# A helical minibinder against a YgjP-like metallopeptidase domain

The starting design was a 70-residue minibinder that laid two helices against a largely helical patch of its target, a bacterial YgjP-like metallopeptidase domain-containing protein.

Target sequence: MAEQQQKSDFKKRVRYWAEKLEVKVVWLGVRPMRNKWASCSTNGHLNFNTELLELDRDLWDYVIVHELLHFFVPNHGKLWKSLMRAHLGDYEKMEERVLKKGRERGRPDFRHRQGHRLP

Starting binder sequence: QNEEEFVEVLELMYEDYQKQMKKLEKELKEAGGNPEAREEVYEKIERAEEIFRRLVRVFLRAIQDRRRRQ

Structure prediction before any mutation:
Amino acid sequence: MAEQQQKSDFKKRVRYWAEKLEVKVVWLGVRPMRNKWASCSTNGHLNFNTELLELDRDLWDYVIVHELLHFFVPNHGKLWKSLMRAHLGDYEKMEERVLKKGRERGRPDFRHRQGHRLP
Amino acid sequence: QNEEEFVEVLELMYEDYQKQMKKLEKELKEAGGNPEAREEVYEKIERAEEIFRRLVRVFLRAIQDRRRRQ
Repeated sequence: MAEQQQKSDFKKRVRYWAEKLEVKVVWLGVRPMRNKWASCSTNGHLNFNTELLELDRDLWDYVIVHELLHFFVPNHGKLWKSLMRAHLGDYEKMEERVLKKGRERGRPDFRHRQGHRLP
Repeated sequence: QNEEEFVEVLELMYEDYQKQMKKLEKELKEAGGNPEAREEVYEKIERAEEIFRRLVRVFLRAIQDRRRRQ
């Protein structure tokens, strides 16, 4: 019950950001994932790792916006960083906290993921 | 200053868009006279234009929302 409520709250937050960023999410899942925090297919299918539910909620926003902005910008260059700042402010502290949690759990770094644009 | 940073981000968006359009122009040349290949490139161009317009709109909204909170 608590995990189901957390999952519901997380999905609501994803929908909030998707609407705000005008990103069309075809399908949204929260499921166990072995080596990543999130994934997105070229068909607009978005998956997030259930381990994210254990993070502080401000870190949810970082992970969500990180993934959604890749629908506009395929890399982590200056433009991507500027957009992160526009939406989240000083996001680098959130990023460090997420990276630290990933290293403690053996998860790959988000910054190595290549983005893609929505069809 | 915030206004200068604002303009810099708009310039970065336009530069990214220009890079995409230059790449698509090259793809169009590579398609040659093949009608199906050319149509695929034109669809990519329309998509890139739509994404750019959406990105600008979303960014401007984010900045406007920030100003309202101040």

Every structure and binding effect described here came from computational prediction, not measurement.

The binder's first helix ran along target Lys78, Leu79 and Ser82 and reached Arg117. Its second helix covered target Leu21, Phe72, Leu83 and Ala86 with hydrophobic side chains and gathered arginines around target Glu22. Each variant was built from, and compared with, the best design so far, called the incumbent.

## The two helical faces

The first variant changed valine 9 to proline and aspartate 65 to phenylalanine. The valine had rested on target Ser82, while the aspartate grazed Lys20. This mutant was predicted to bind less avidly than the incumbent. Pro9 still met target Ser82, but Phe65 found no steady partner, and binder Asp16 and Gln20 each lost an interaction. Proline lacks a backbone amide hydrogen and may have disturbed the helix.

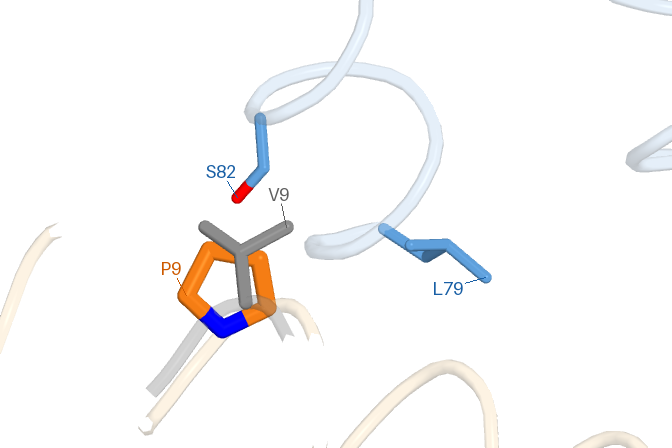
Valine 9 to proline near target Leu79 and Ser82, with the old side chain gray, the new one orange and target residues blue. Here and below, any dashes link polar atoms that lie close in one sampled model; the text follows the consensus of the predictions, so the two can differ.

Next came methionine 13 to valine and aspartate 16 to alanine. Both original residues touched target Leu79, and the aspartate also formed a salt bridge with Arg117. Predicted binding worsened sharply, and the binder could not be placed reliably. Shortening both side chains may have uncovered the leucine while removing a charge pair.

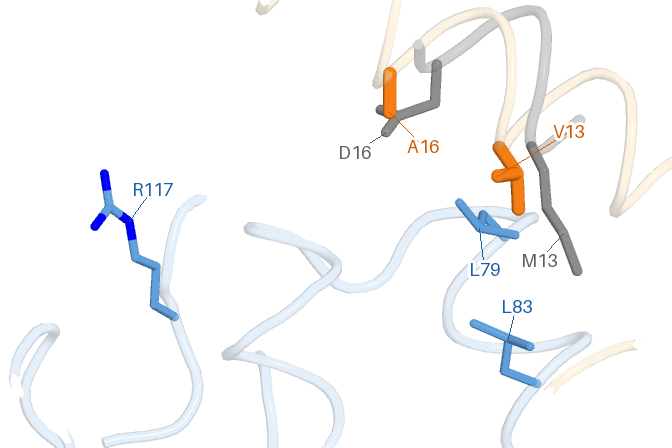
Aspartate 16 to alanine and methionine 13 to valine, with target Leu79, Leu83 and Arg117.

Another variant combined aspartate 16 to serine, arginine 47 to tryptophan and arginine 66 to tyrosine. The aspartate had engaged target Leu79 and Arg117, and the arginines had met Pro119 and the Arg85 backbone, respectively. Much weaker binding was expected of it. Trp47 settled against target Phe71, but Ser16 and Tyr66 made no lasting contact, suggesting that new packing could not replace the lost polar links.

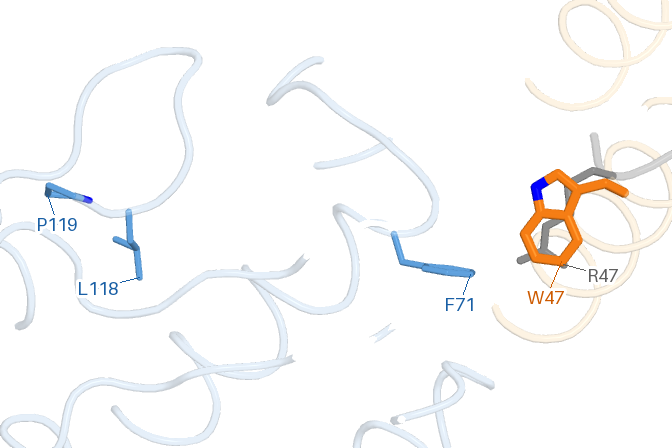
Arginine 47 to tryptophan, with target Phe71, Leu118 and Pro119.

Isoleucine 51 to glutamate and leucine 55 to isoleucine altered residues that shared target Phe72 and also touched Arg117 and Leu83, respectively. The computed verdict was a large loss of binding, with no dependable arrangement of the complex. Burying a carboxylate is costly, and isoleucine branches closer to the backbone than leucine, so either mutation could have spoiled the fit.

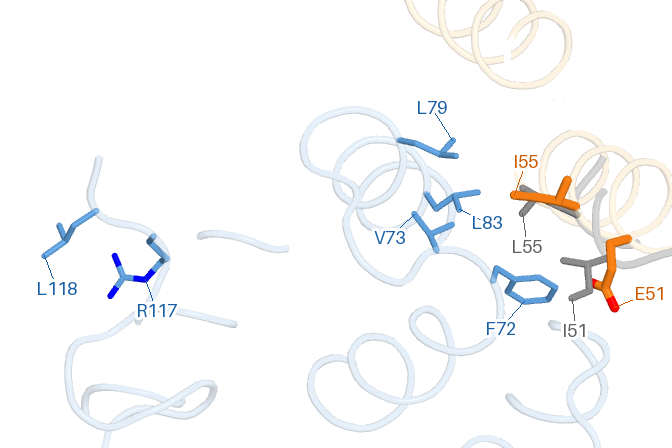
Leucine 55 to isoleucine and isoleucine 51 to glutamate, with target Phe72, Leu83 and Arg117.

Leucine 12 to serine came with valine 58 to tyrosine and arginine 61 to alanine. The leucine had covered target Lys78 and Leu79, the valine had covered Leu21 and Glu22, and the arginine had bonded to Glu22 and the Lys20 backbone. Following these mutations, modelled binding was greatly reduced, and the binder's position became uncertain. Lost packing, crowding by tyrosine and the missing salt bridge were all plausible causes.

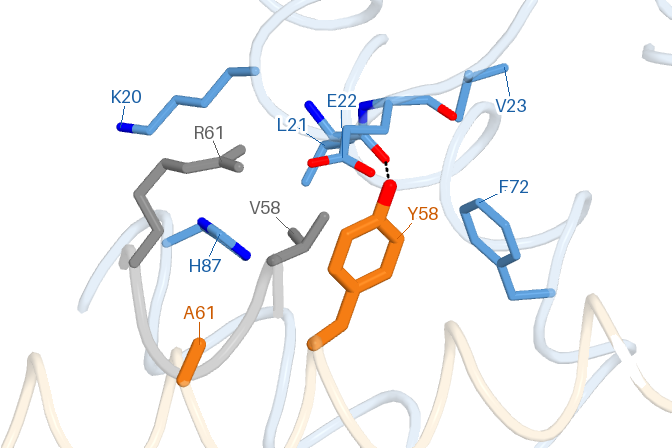
Valine 58 to tyrosine and arginine 61 to alanine, with target Lys20, Leu21 and Glu22.

The next variant carried aspartate 16 to isoleucine, arginine 54 to asparagine and phenylalanine 59 to leucine. The original residues had met target Leu79 and Arg117, Glu22 and Phe72, and Leu83 and Ala86, respectively. It was predicted to bind far less avidly. The binder sat differently, with none of the new residues steadily engaged, perhaps because both helices lost footholds together.

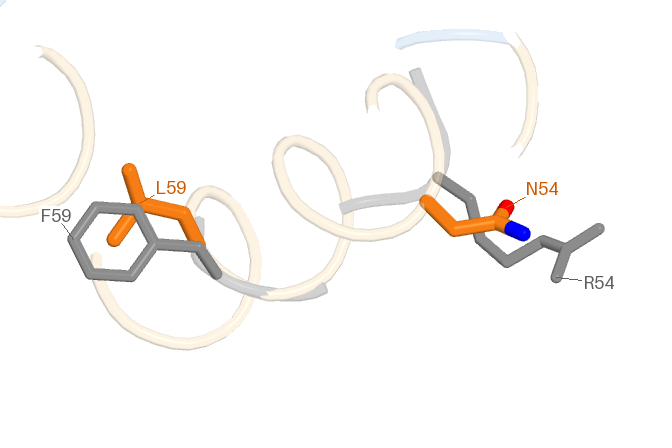
Arginine 54 to asparagine and phenylalanine 59 to leucine, with the old binder laid onto the new pose and no target residue close enough to draw.

Leucine 12 to isoleucine and aspartate 16 to proline replaced neighbours on target Leu79 that also reached Lys78 and Arg117, respectively. Computed binding worsened greatly, and no trustworthy placement emerged. A proline within the helix was a likely culprit, although its effect was not isolated.

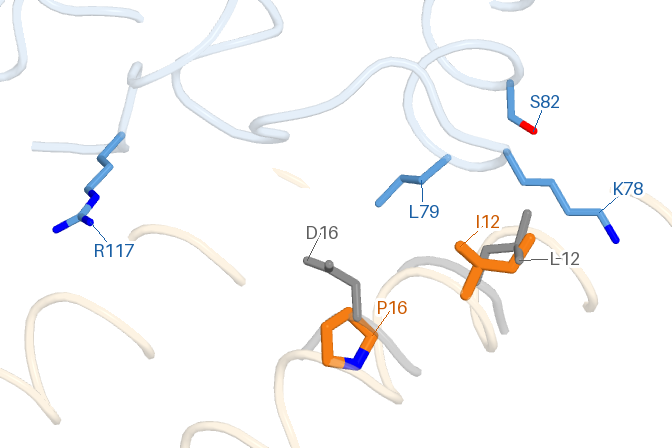
Leucine 12 to isoleucine and aspartate 16 to proline, with target Lys78, Leu79, Ser82 and Arg117.

Aspartate 16 to glutamate, arginine 47 to leucine and arginine 66 to methionine revisited the contacts with target Leu79, Arg117, Pro119 and the Arg85 backbone. This variant was expected to show much weaker binding. Leu47 kept target Pro119 and binder Glu8 gained a salt bridge to Lys78, but Glu16 disengaged and Met66 only brushed target Ala86. Conserving the charge at position 16 did not conserve its salt bridge, possibly because reach mattered too.

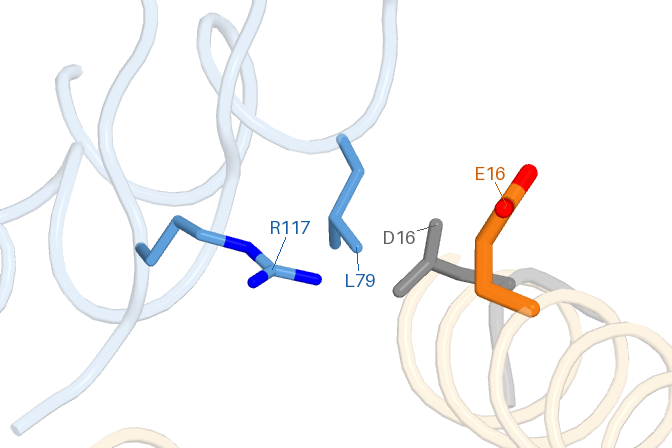
Aspartate 16 to glutamate, with target Leu79 and Arg117.

Arginine 54 to valine, leucine 55 to valine and phenylalanine 59 to leucine altered the surface lying against target Glu22, Phe72, Leu83 and Ala86. The prediction was a heavy loss of binding, without a well-defined complex. The smaller side chains may have left this surface underfilled, and valine also favors helices less.

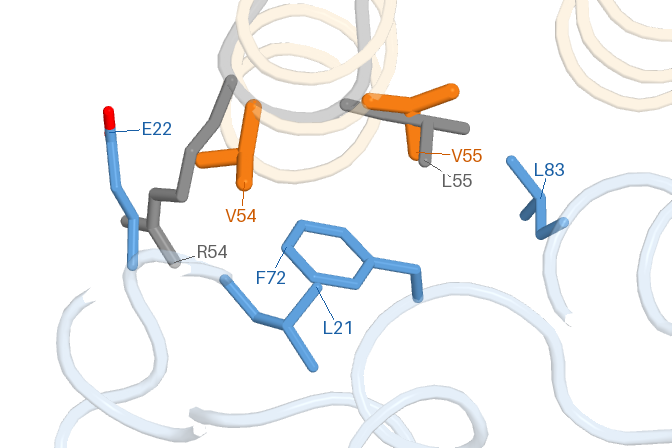
Arginine 54 to valine and leucine 55 to valine, laid onto the incumbent's pose beside target Leu21, Glu22, Phe72 and Leu83.

Valine 9 to tyrosine, arginine 47 to lysine and valine 58 to alanine changed the partners of target Ser82, Pro119, and Leu21 with Glu22, respectively. Afterwards, predicted binding was severely reduced. With no reliable placement, contacts could not explain why, though crowding at position 9 or a cavity at 58 was conceivable. The starting design remained the incumbent.

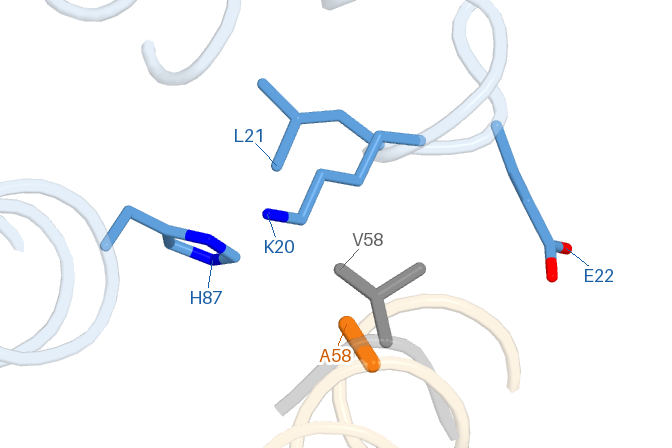
Valine 58 to alanine, laid onto the incumbent's pose beside target Lys20, Leu21, Glu22 and His87.

## Around target Leu79

Methionine 13 to isoleucine was paired with glutamate 36 to arginine. The methionine had leaned on target Leu79, whereas the glutamate had no steady target partner. This mutant was predicted to bind more avidly and became the incumbent, carrying both mutations forward. Ile13 only grazed target Leu79 and Arg36 stayed unengaged, but binder Glu8 paired with target Lys78 and binder Ala62 met target Ala86. A subtle reseating may have helped, though neither mutation could be credited alone.

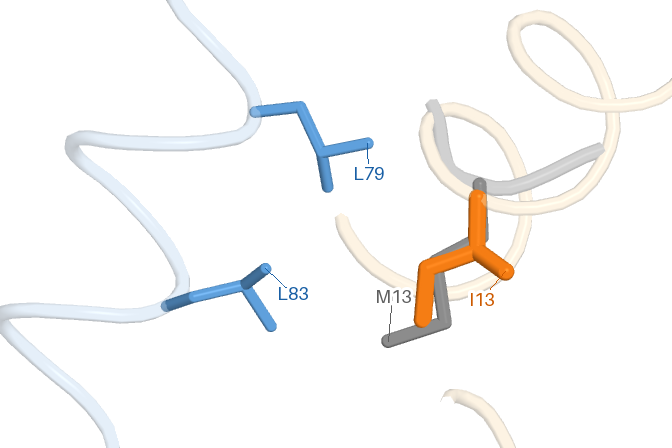
Methionine 13 to isoleucine, with target Leu79 and Leu83.

Aspartate 16 to glutamine then came with arginine 69 to alanine. The aspartate still engaged target Leu79 and Arg117, and the arginine lay near the similarly charged target Lys20. Predicted binding held about level, so the incumbent stayed. Gln16 kept target Leu79 and hydrogen-bonded to the Phe72 backbone, while binder Gln20 and Ile51 lost their packing against target Arg117. Gains and losses may have cancelled.

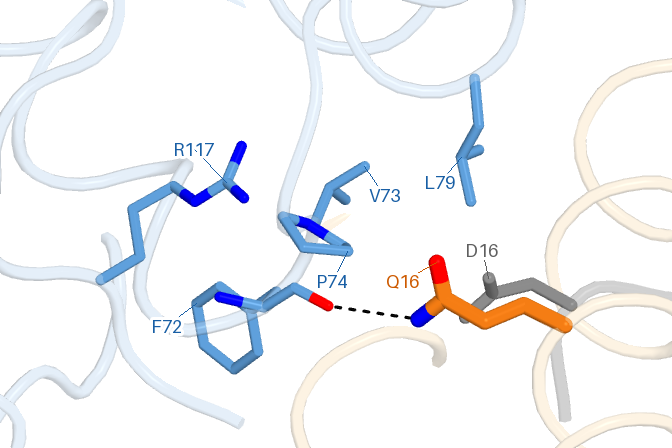
Aspartate 16 to glutamine, with target Phe72, Leu79 and Arg117.

Aspartate 16 to glutamine appeared again, now with glutamine 1 to methionine and isoleucine 63 to alanine, at two positions lacking steady target contact. This variant was expected to show stronger binding, and all three mutations entered the incumbent. Gln16 again bonded to the target Phe72 backbone, as its amide can donate a hydrogen bond where a carboxylate cannot. Ile13 settled onto target Leu79, Met1 brushed target Ala86, and Ala63 remained unengaged. These contacts closely resembled the previous variant's and did not explain the different outcome.

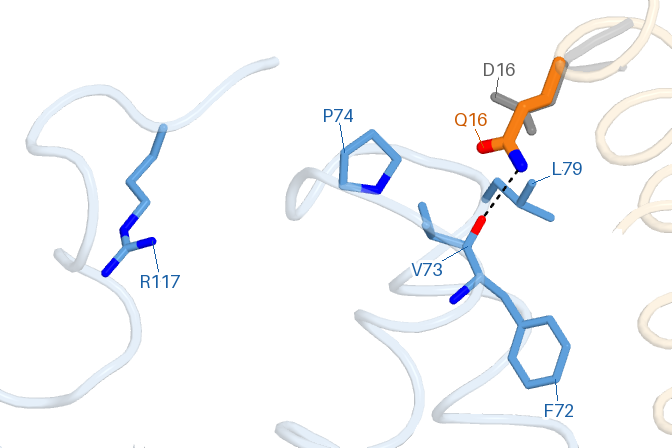
Aspartate 16 to glutamine, beside target Phe72, Val73, Pro74, Leu79 and Arg117.

Leucine 12 to tyrosine and isoleucine 13 to arginine replaced side chains on target Leu79, the leucine also touching Lys78. The computed call was a large loss of binding, and the binder had no convincing placement. A bulky ring and a positive charge probably suited this hydrophobic spot beside a lysine poorly.

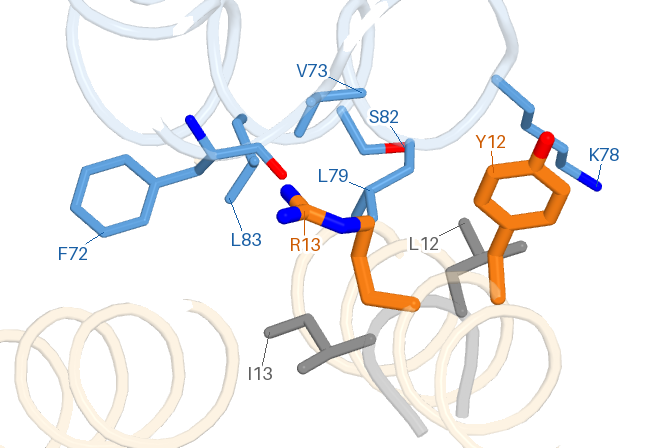
Leucine 12 to tyrosine and isoleucine 13 to arginine, laid onto the incumbent's pose near target Lys78, Leu79 and Leu83.

## Target Glu22 and the Lys78 side

Arginine 54 to leucine accompanied arginine 69 to valine. The former arginine lay against target Glu22 and Phe72, the latter near Lys20. Following these mutations, modelled binding was reduced. Leu54 kept both partners and Val69 had none, but binder Glu8 lost target Lys78 and binder Leu55 lost target Leu83. The cost may therefore have come from a shift across the interface.

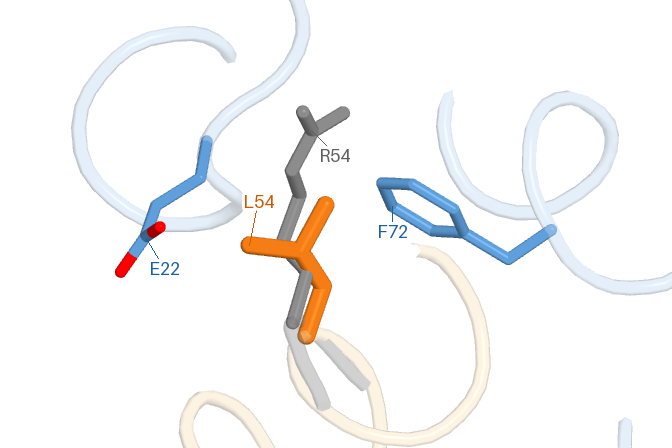
Arginine 54 to leucine, with target Glu22 and Phe72.

Leucine 12 to glycine joined arginine 57 to phenylalanine and arginine 61 to glutamate. The leucine had covered target Lys78 and Leu79, and both arginines had formed salt bridges with Glu22. The mutant was predicted to bind far less avidly. Gly12 scarcely reached target Leu79, Phe57 rested on target Glu22, and Glu61 disengaged. Lost packing, glycine's flexibility and charge repulsion could all have contributed.

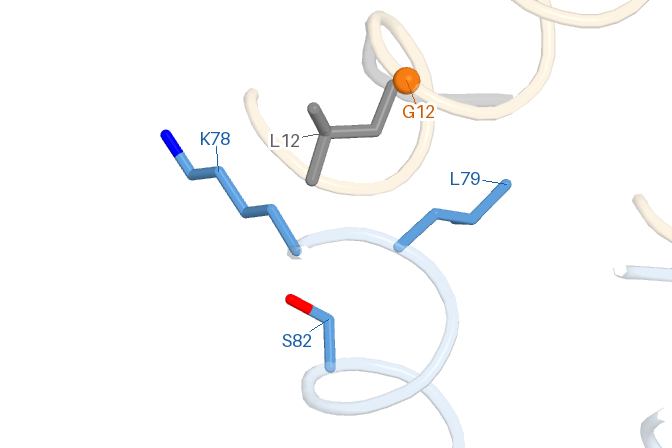
Leucine 12 to glycine, with target Lys78, Leu79 and Ser82.

Arginine 57 to aspartate and arginine 69 to isoleucine changed a charged partner of target Glu22 and a neighbour of Lys20. Computed binding worsened. Neither new residue held a contact, and binder Arg61 took over packing against target Glu22 from Arg54. Trading a salt bridge for a like charge was the probable cost.

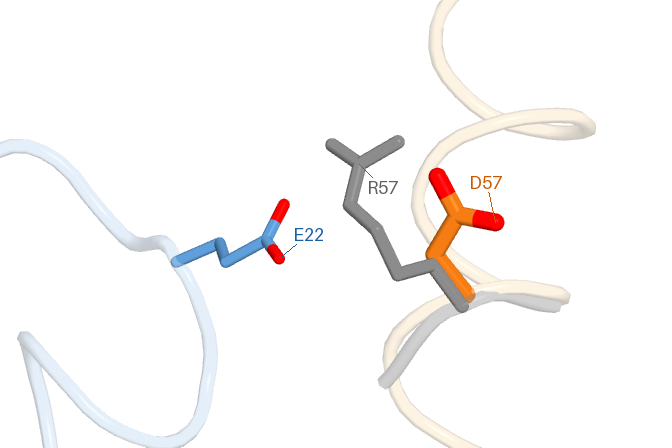
Arginine 57 to aspartate, with target Glu22.

Leucine 12 to methionine, glutamine 16 to phenylalanine and arginine 57 to tryptophan altered contacts with target Lys78, Leu79, the Phe72 backbone and Glu22. Much weaker binding was expected of this variant. Met12 kept its partners, Phe16 lay on target Pro74 and Leu79, and Trp57 hydrogen-bonded to target Glu22. However, the backbone hydrogen bond vanished, along with the salt bridges from binder positions 8 and 57, and added bulk apparently could not compensate.

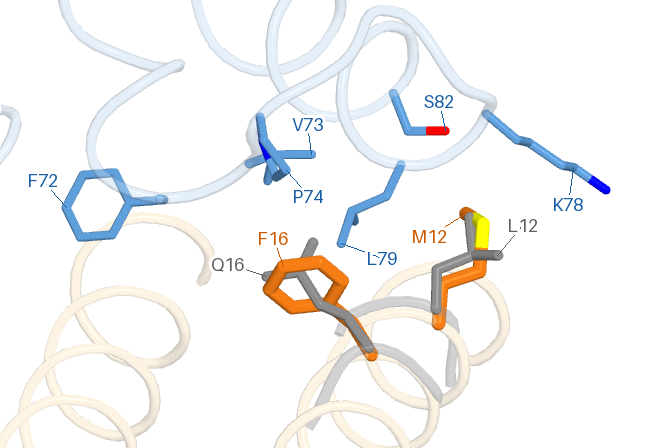
Glutamine 16 to phenylalanine and leucine 12 to methionine, with target Phe72, Pro74, Lys78 and Leu79.

## The whole interface

The best design carried glutamine 1 to methionine, methionine 13 to isoleucine, aspartate 16 to glutamine, glutamate 36 to arginine and isoleucine 63 to alanine. It was predicted to bind better than the start, through a confidently modelled interface.

Final binder sequence: MNEEEFVEVLELIYEQYQKQMKKLEKELKEAGGNPRAREEVYEKIERAEEIFRRLVRVFLRAAQDRRRRQ

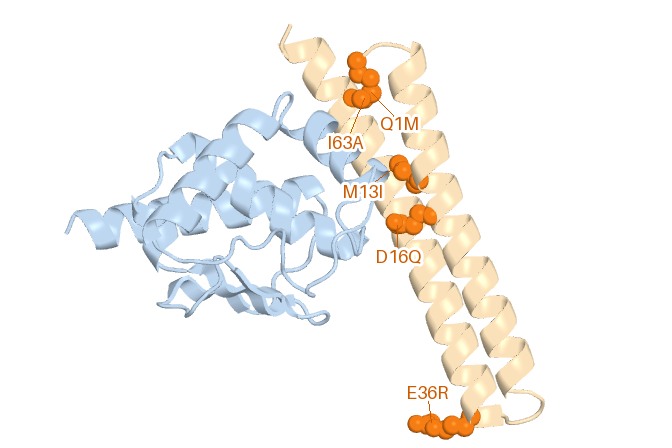
The final complex, with the target pale blue, the binder pale orange and side chains that differ from the start as orange spheres.

The predictions favored a closely fitted hydrophobic centre, although mutations always came in groups, so single-position preferences remained inferences. On the binder's first helix, that meant aliphatic Val9, Leu12 and Ile13 along target Lys78, Leu79 and Ser82. On the second, it meant Ile51 and Leu55 on target Phe72, Val58 on target Leu21, and aromatic Phe59 with small Ala62 around target Ala86.

Around that centre, they favored matched polar partners: binder arginines 54, 57 and 61 at target Glu22, acidic Glu8 and Asp65 opposite target Lys78 and Lys20, and at position 16 either a glutamine reaching the target Phe72 backbone or an aspartate pairing with target Arg117. They disfavored combinations that put proline in the first helix, shrank or charged the hydrophobic centre, crowded it with new aromatic rings, or removed the arginines around target Glu22.